User: The target is Filamin-A, with this sequence: GAMPDGGAHKVRAGGPGLERAEAGVPAEFSIWTREAGAGGLAIAVEGPSKAEISFEDRKDGSCGVAYVVQEPGDYEVSVKFNEEHIPDSPFVVPVASPS
The starting minibinder is: MKKYLLRIIEYEDPDGNEDEPEEVSEEFYIYNVESEEEFLELAEEKIEELLEAEDEDDISLRKVKRSGDFEDEDEGRYTRFHFTIEELN

Backbone model:
Amino acid sequence: GAMPDGGAHKVRAGGPGLERAEAGVPAEFSIWTREAGAGGLAIAVEGPSKAEISFEDRKDGSCGVAYVVQEPGDYEVSVKFNEEHIPDSPFVVPVASPS
Amino acid sequence: MKKYLLRIIEYEDPDGNEDEPEEVSEEFYIYNVESEEEFLELAEEKIEELLEAEDEDDISLRKVKRSGDFEDEDEGRYTRFHFTIEELN
């Protein structure tokens, strides 16, 4: 059946920072919202230490996200559009100790 | 369309040390809008929703430039929110 159309299912995210990261090393991913229309995109990184998050416009029109966490452990990266998780969110990201 | 970023950092002082509140969360809200006025309306609604405090009557981002703080105290716990607003290119 049809889902309520808040647009979240049309938002895509991808990149290495959604799969794994290393403590103290920037982890990056991109979010594409173009097909979802107007709405709010909420990003949070939760885990055993706080994340320092930054954004930039990418040349392909996506929103680039970089985050740095200082402690190893399992983190969750949540991406929501209009209060709903996009596909595969929350992403579970293992963060390794720096080598 | 234009993209705007509303960044909100929540701080709490769980040990009662007002000089060094602990950052407990950071959330980012990115809106694709037709105008800055549309963004400001959505951002004000989100901030009001996050506060949930009845003693905050109106929040007008037109009175605040690009950043500000707002505070909430409940049951003796001190919570501070810091926000910033940025247009993404």

Model: All the structures and binding outcomes here are computed predictions, and none is measured in an experiment.

User: After the F28L edit, does binding to the target go down?

Model: No, it is predicted to rise sharply. With F28, in the binder's second strand, the design has no reliable placement on the target. L28 makes a backbone hydrogen bond with target I43 and packs against target I53. Leucine probably fits where a rigid ring cannot, letting the strands pair. This variant becomes the current lead.

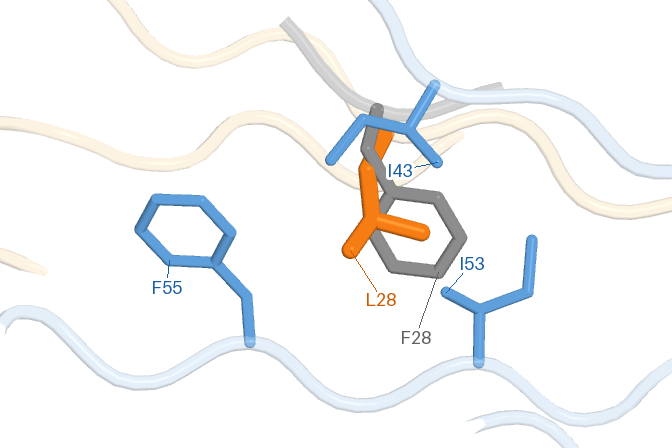
F28L near target I43, I53 and F55, with the old side chain gray, the new one orange and target residues blue. Throughout, dashed lines are the polar contacts of just the one model drawn; some don't hold up in repeat predictions, and the text doesn't count them.

User: Is the L5Y+L28Y variant a gain or a loss, in your view?

Model: Seemingly a large loss in predicted binding. In the lead, first-strand L5 rests against target F55 and L28 against target I53. With both tyrosines, no dependable complex emerges. A ring back at 28 is a plausible cause, but the edits cannot be separated here.

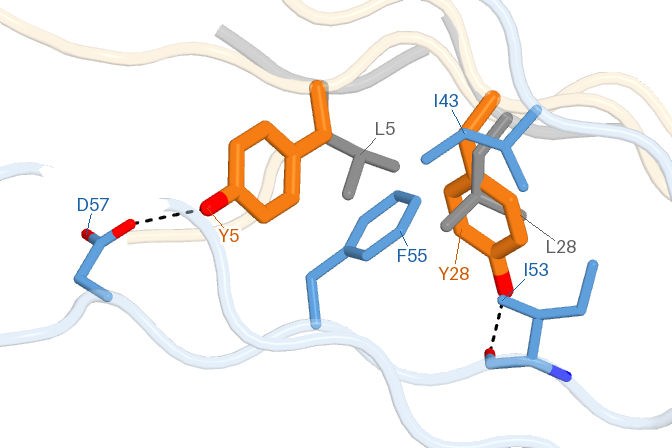
L5Y+L28Y with target I43, I53, F55 and D57.

User: Say whether K46D raises binding.

Model: It doesn't; it lowers predicted binding. K46, on the binder's first helix, forms a salt bridge with target E83. Aspartate puts a negative charge beside that glutamate, likely turning attraction into repulsion. New packing of binder I30 on target L41 does not compensate.

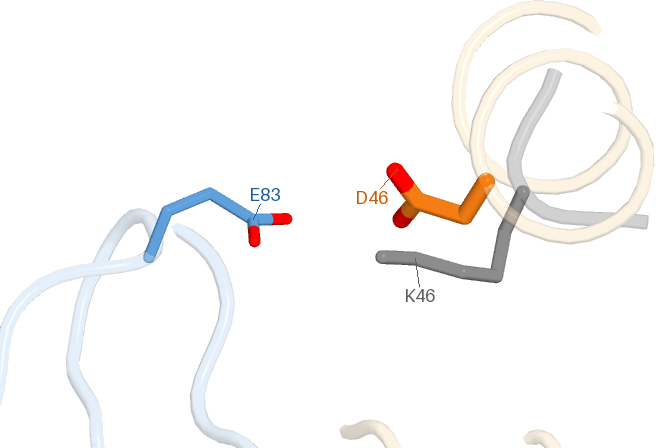
K46D and target E83.

User: Explain whether E27Y gains or loses affinity compared with the current lead.

Model: It loses predicted affinity. Both side chains at this second-strand position pack on target A44, so the local contact explains little. Binder E23, however, loses its packing and salt bridge with target K50, which binder V24 touches instead. Losing that charge pair may be the cost.

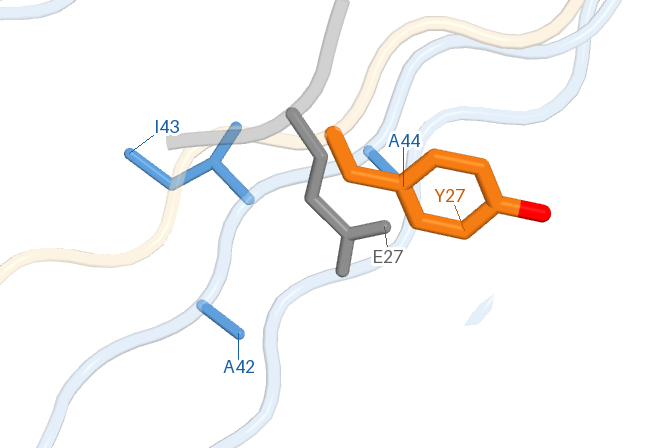
E27Y with target A42, I43 and A44.

User: With M1T+Y29S, does binding go down?

Model: Yes, in the prediction it does. Neither residue at binder position 1, in a loop, holds a steady contact. Y29, in the second strand, covers target A42, whereas the small serine only grazes target L41 and A42. Binder V24 gains a backbone hydrogen bond with target G47 and packs on target S49, but binder E23 leaves target K50 and sits near the like-charged target E46. Lost packing and poorer charge pairing may both matter, though neither edit is tested alone.

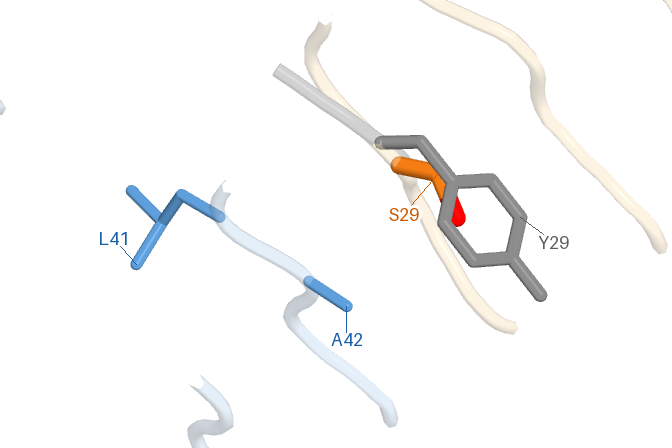
Y29S with target L41 and A42.

User: Do you see E27D+L28N as a gain or a loss?

Model: Seemingly neither; the prediction is a wash. D27 gives up the packing on target A44 and just brushes target I43. N28 keeps the backbone bond to I43, adds a hydrogen bond to that residue's backbone, and packs on target F55 instead of I53. Binder K3 also bonds to the backbone of target G61, and binder I30 packs on I43. Position 28 apparently can be polar, at least alongside D27. The lead keeps E27 and L28.

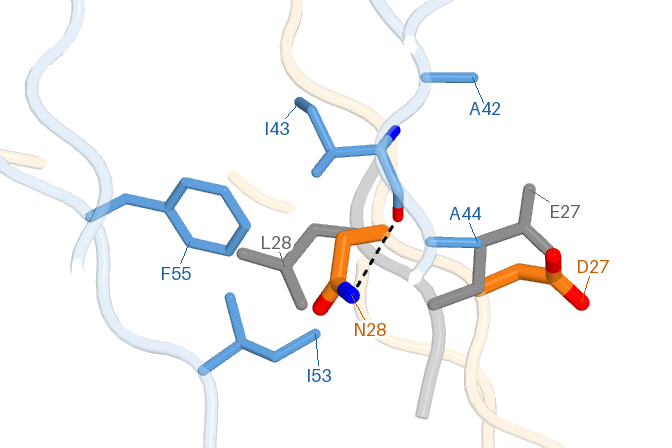
E27D+L28N with target A42, I43, A44, I53 and F55.

User: Say whether I30V raises binding.

Model: It doesn't; predicted binding is flat. Like isoleucine, valine at this second-strand position makes a backbone hydrogen bond with target L41 and packs on target F55. Both are branched and suit strands, and the extra carbon seems dispensable. I30 stays.

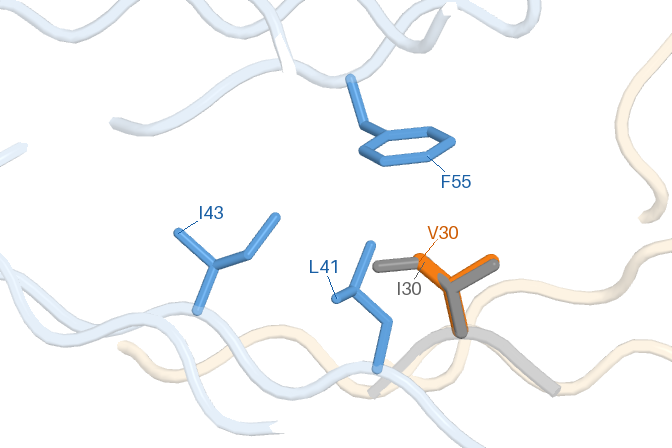
I30V with target L41, I43 and F55.

User: Does R7N gain or lose affinity against the current lead?

Model: It loses affinity in the model. R7 reaches from the binder's first strand to hydrogen-bond with the backbone of target I53. Asparagine is probably too short, and hardly meets I53. Binder E23 also loses its salt bridge with target K50, while binder V24 and E26 pick up packing on target K50 and E52, respectively.

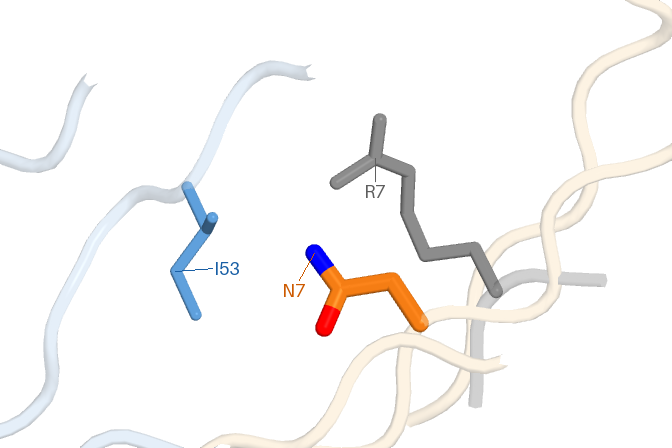
R7N and target I53.

User: After S25G, does binding go down?

Model: No, it is predicted to go up. S25, in the second strand, has no steady target contact, and glycine only skims target K50. Further along, binder I30 gains packing on target L41. Glycine's flexibility may help the strand settle, though the contacts don't establish that. S25G joins the current lead.

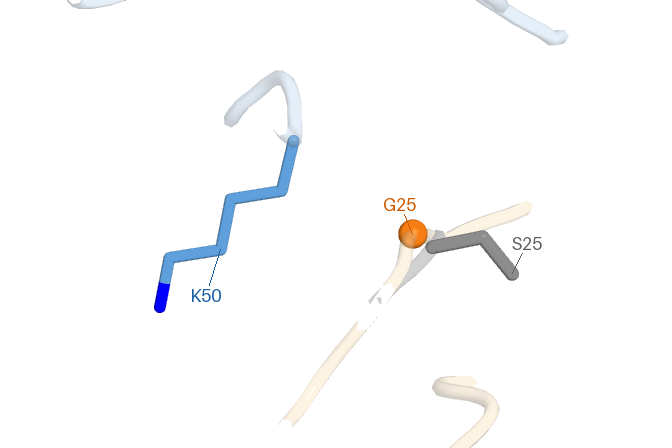
S25G and target K50.

User: Is the L28W variant a gain or a loss?

Model: Seemingly a heavy loss in modelled binding. L28 pairs with target I43 and packs on target I53, but with tryptophan the binder finds no convincing position. The large ring probably crowds this spot and keeps the backbones apart.

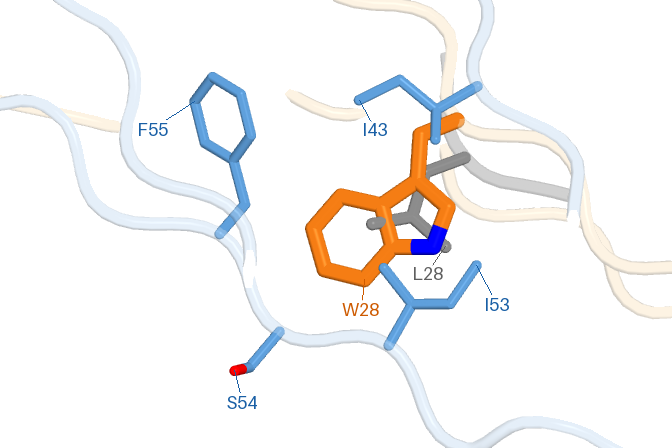
L28W with target I43, I53, S54 and F55.

User: Say whether G25Q+L88T raises binding.

Model: It doesn't; computed binding falls. Q25 trades glycine's light touch on target K50 for equally faint contact with target A44 and E46. L88, in the binder's terminal loop, packs on target F55 and D57, while threonine keeps only F55. Binder K3 and L5 gain packing on F55, but binder E26 stops packing on target I53. Either edit could be responsible.

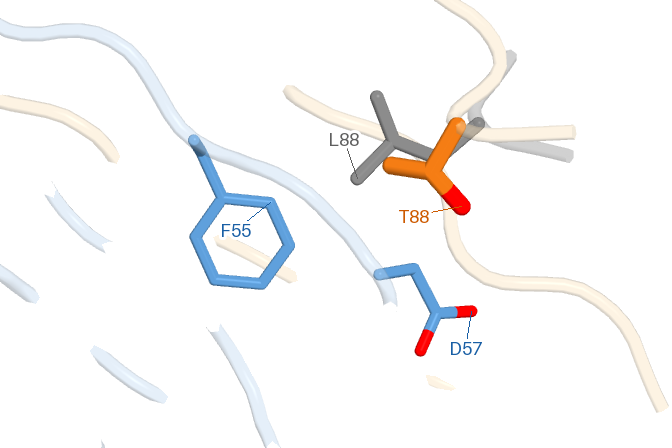
L88T with target F55 and D57.

User: Explain whether E26Q gains or loses affinity relative to the current lead.

Model: Neither; predicted affinity is conserved. E26, in the second strand, packs on target E52 and I53 and hydrogen-bonds to the I53 backbone. Glutamine keeps that bond and replaces the packing with a hydrogen bond to E52. Meanwhile binder E27 comes near the like-charged target E46. These changes may cancel out, and E26 stays.

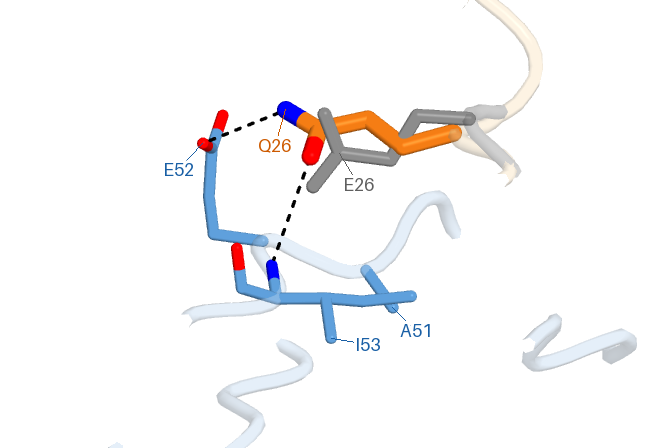
E26Q with target A51, E52 and I53.

User: Does binding drop after P14S?

Model: No, it is expected to stay level. Neither proline nor serine in this binder loop makes lasting contact with the target, so the interface has little to gain or lose. The lead keeps P14.

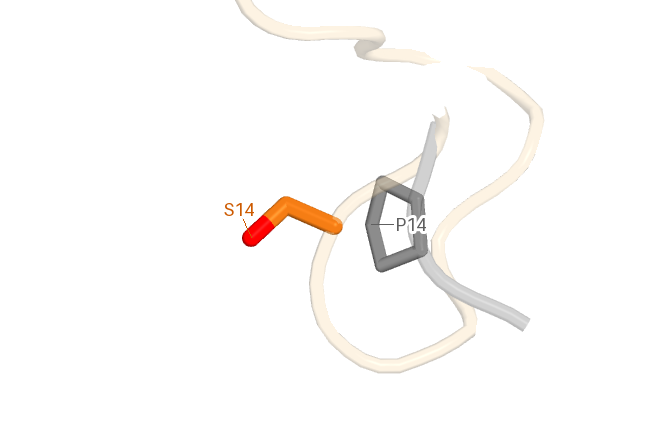
P14S, with the old binder laid onto the new pose and no target residue close enough to draw.

User: In your view, is R7I a gain or a loss?

Model: Seemingly a large loss in predicted binding. Isoleucine's side chain cannot replace arginine's hydrogen bond to the backbone of target I53, and it makes no steady target contact. Binder E26 also loses its hydrogen bond and packing with I53. Together with R7N, this suggests that position 7 needs both reach and a hydrogen-bond donor.

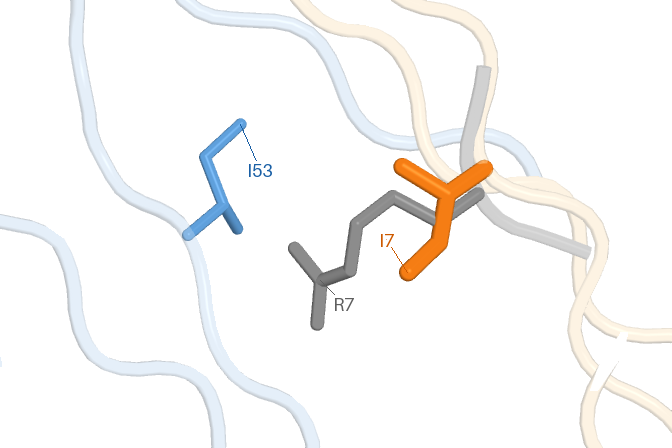
R7I and target I53.

User: Say whether L28F raises binding.

Model: It doesn't; it lowers predicted binding greatly. Restoring the starting phenylalanine leaves no reliable pose, even with G25 present, so leucine's contacts with target I43 and I53 are no longer supported. Every aromatic tried here goes with this result, while leucine and asparagine are accommodated, which points to bulk as the obstacle.

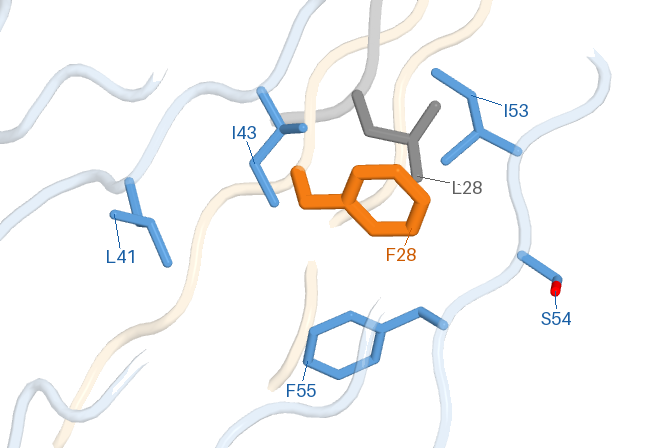
L28F with target L41, I43, I53, S54 and F55.

User: Does D13S+N32T gain or lose affinity compared with the current lead?

Model: It gains predicted affinity. Binder position 13, in the first strand, has no steady contact before or after. In the second strand, N32 only brushes target G39, whereas T32 makes a backbone hydrogen bond with it and packs on target A38. Threonine favors strands and may extend the pairing, but neither edit is isolated. Both enter the current lead.

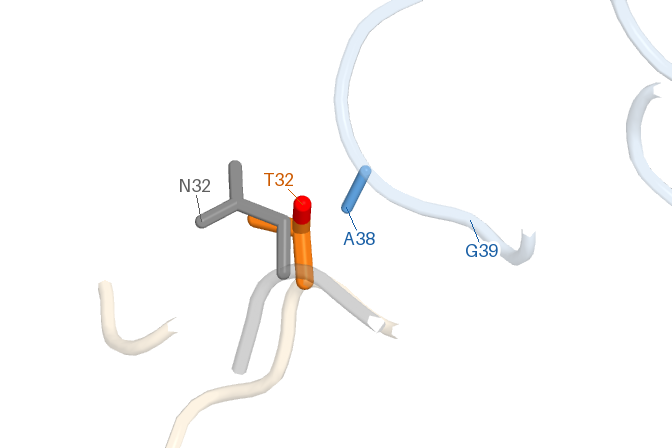
N32T with target A38 and G39.

User: After K46R, does binding go down?

Model: No, the prediction stays level. Arginine keeps the salt bridge that lysine makes with target E83. Given the decline with aspartate, positive charge seems to matter more than which side chain carries it. K46 stays.

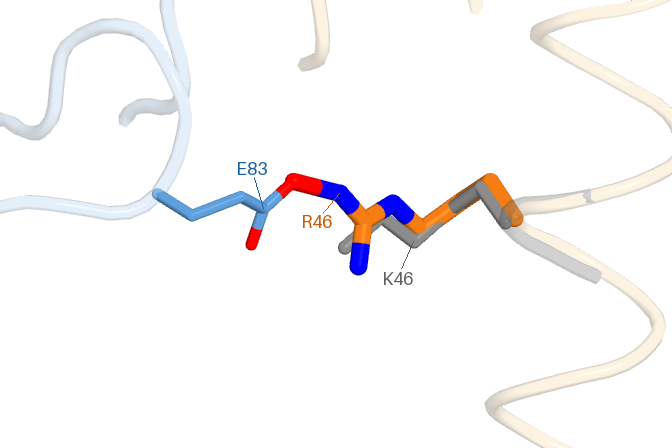
K46R and target E83.

User: Which design is best overall, and what does this target want from a binder?

Model: The best carries D13S+S25G+F28L+N32T. It is predicted to bind far better than the start, with a confidently modelled interface. Its sequence is: MKKYLLRIIEYESPDGNEDEPEEVGEELYIYTVESEEEFLELAEEKIEELLEAEDEDDISLRKVKRSGDFEDEDEGRYTRFHFTIEELN

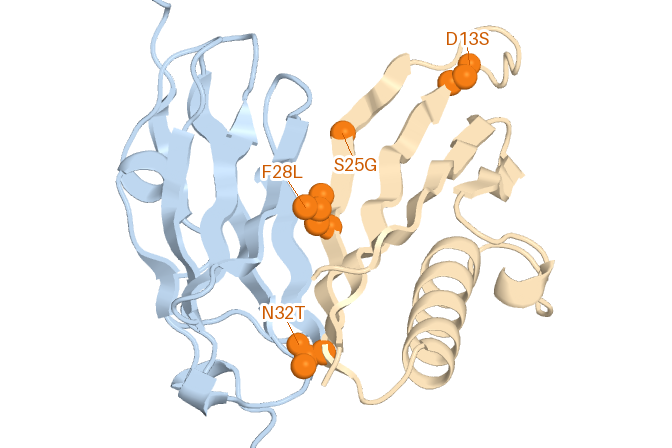
The final complex, with the target pale blue, the binder pale orange and side chains that differ from the start as orange spheres.

The predictions favor a binder strand paired with the target's, through backbone hydrogen bonds from binder L28, I30 and T32 to target I43, L41 and G39, respectively. Position 28 needs a modest side chain, such as leucine against target I53, and 30 accepts isoleucine or valine against target F55. Binder E27, Y29 and Y31 cover the small target residues A44, A42 and G40, and binder L88 adds packing on F55. Glycine is favored at 25, and threonine at 32 at least in company with S13.

Around that strand, the predictions favor long polar side chains that reach the backbone of target I53: arginine at binder position 7, and glutamate or glutamine at 26. They also favor complementary charges, with lysine or arginine at binder position 46 facing target E83. Binder E23 pairs with target K50 and binder K3 with target D57, though neither is edited directly.

The predictions argue most strongly against aromatic rings at binder position 28 and isoleucine at 7. They also disfavor asparagine at 7, tyrosine at 27 and a negative charge at 46.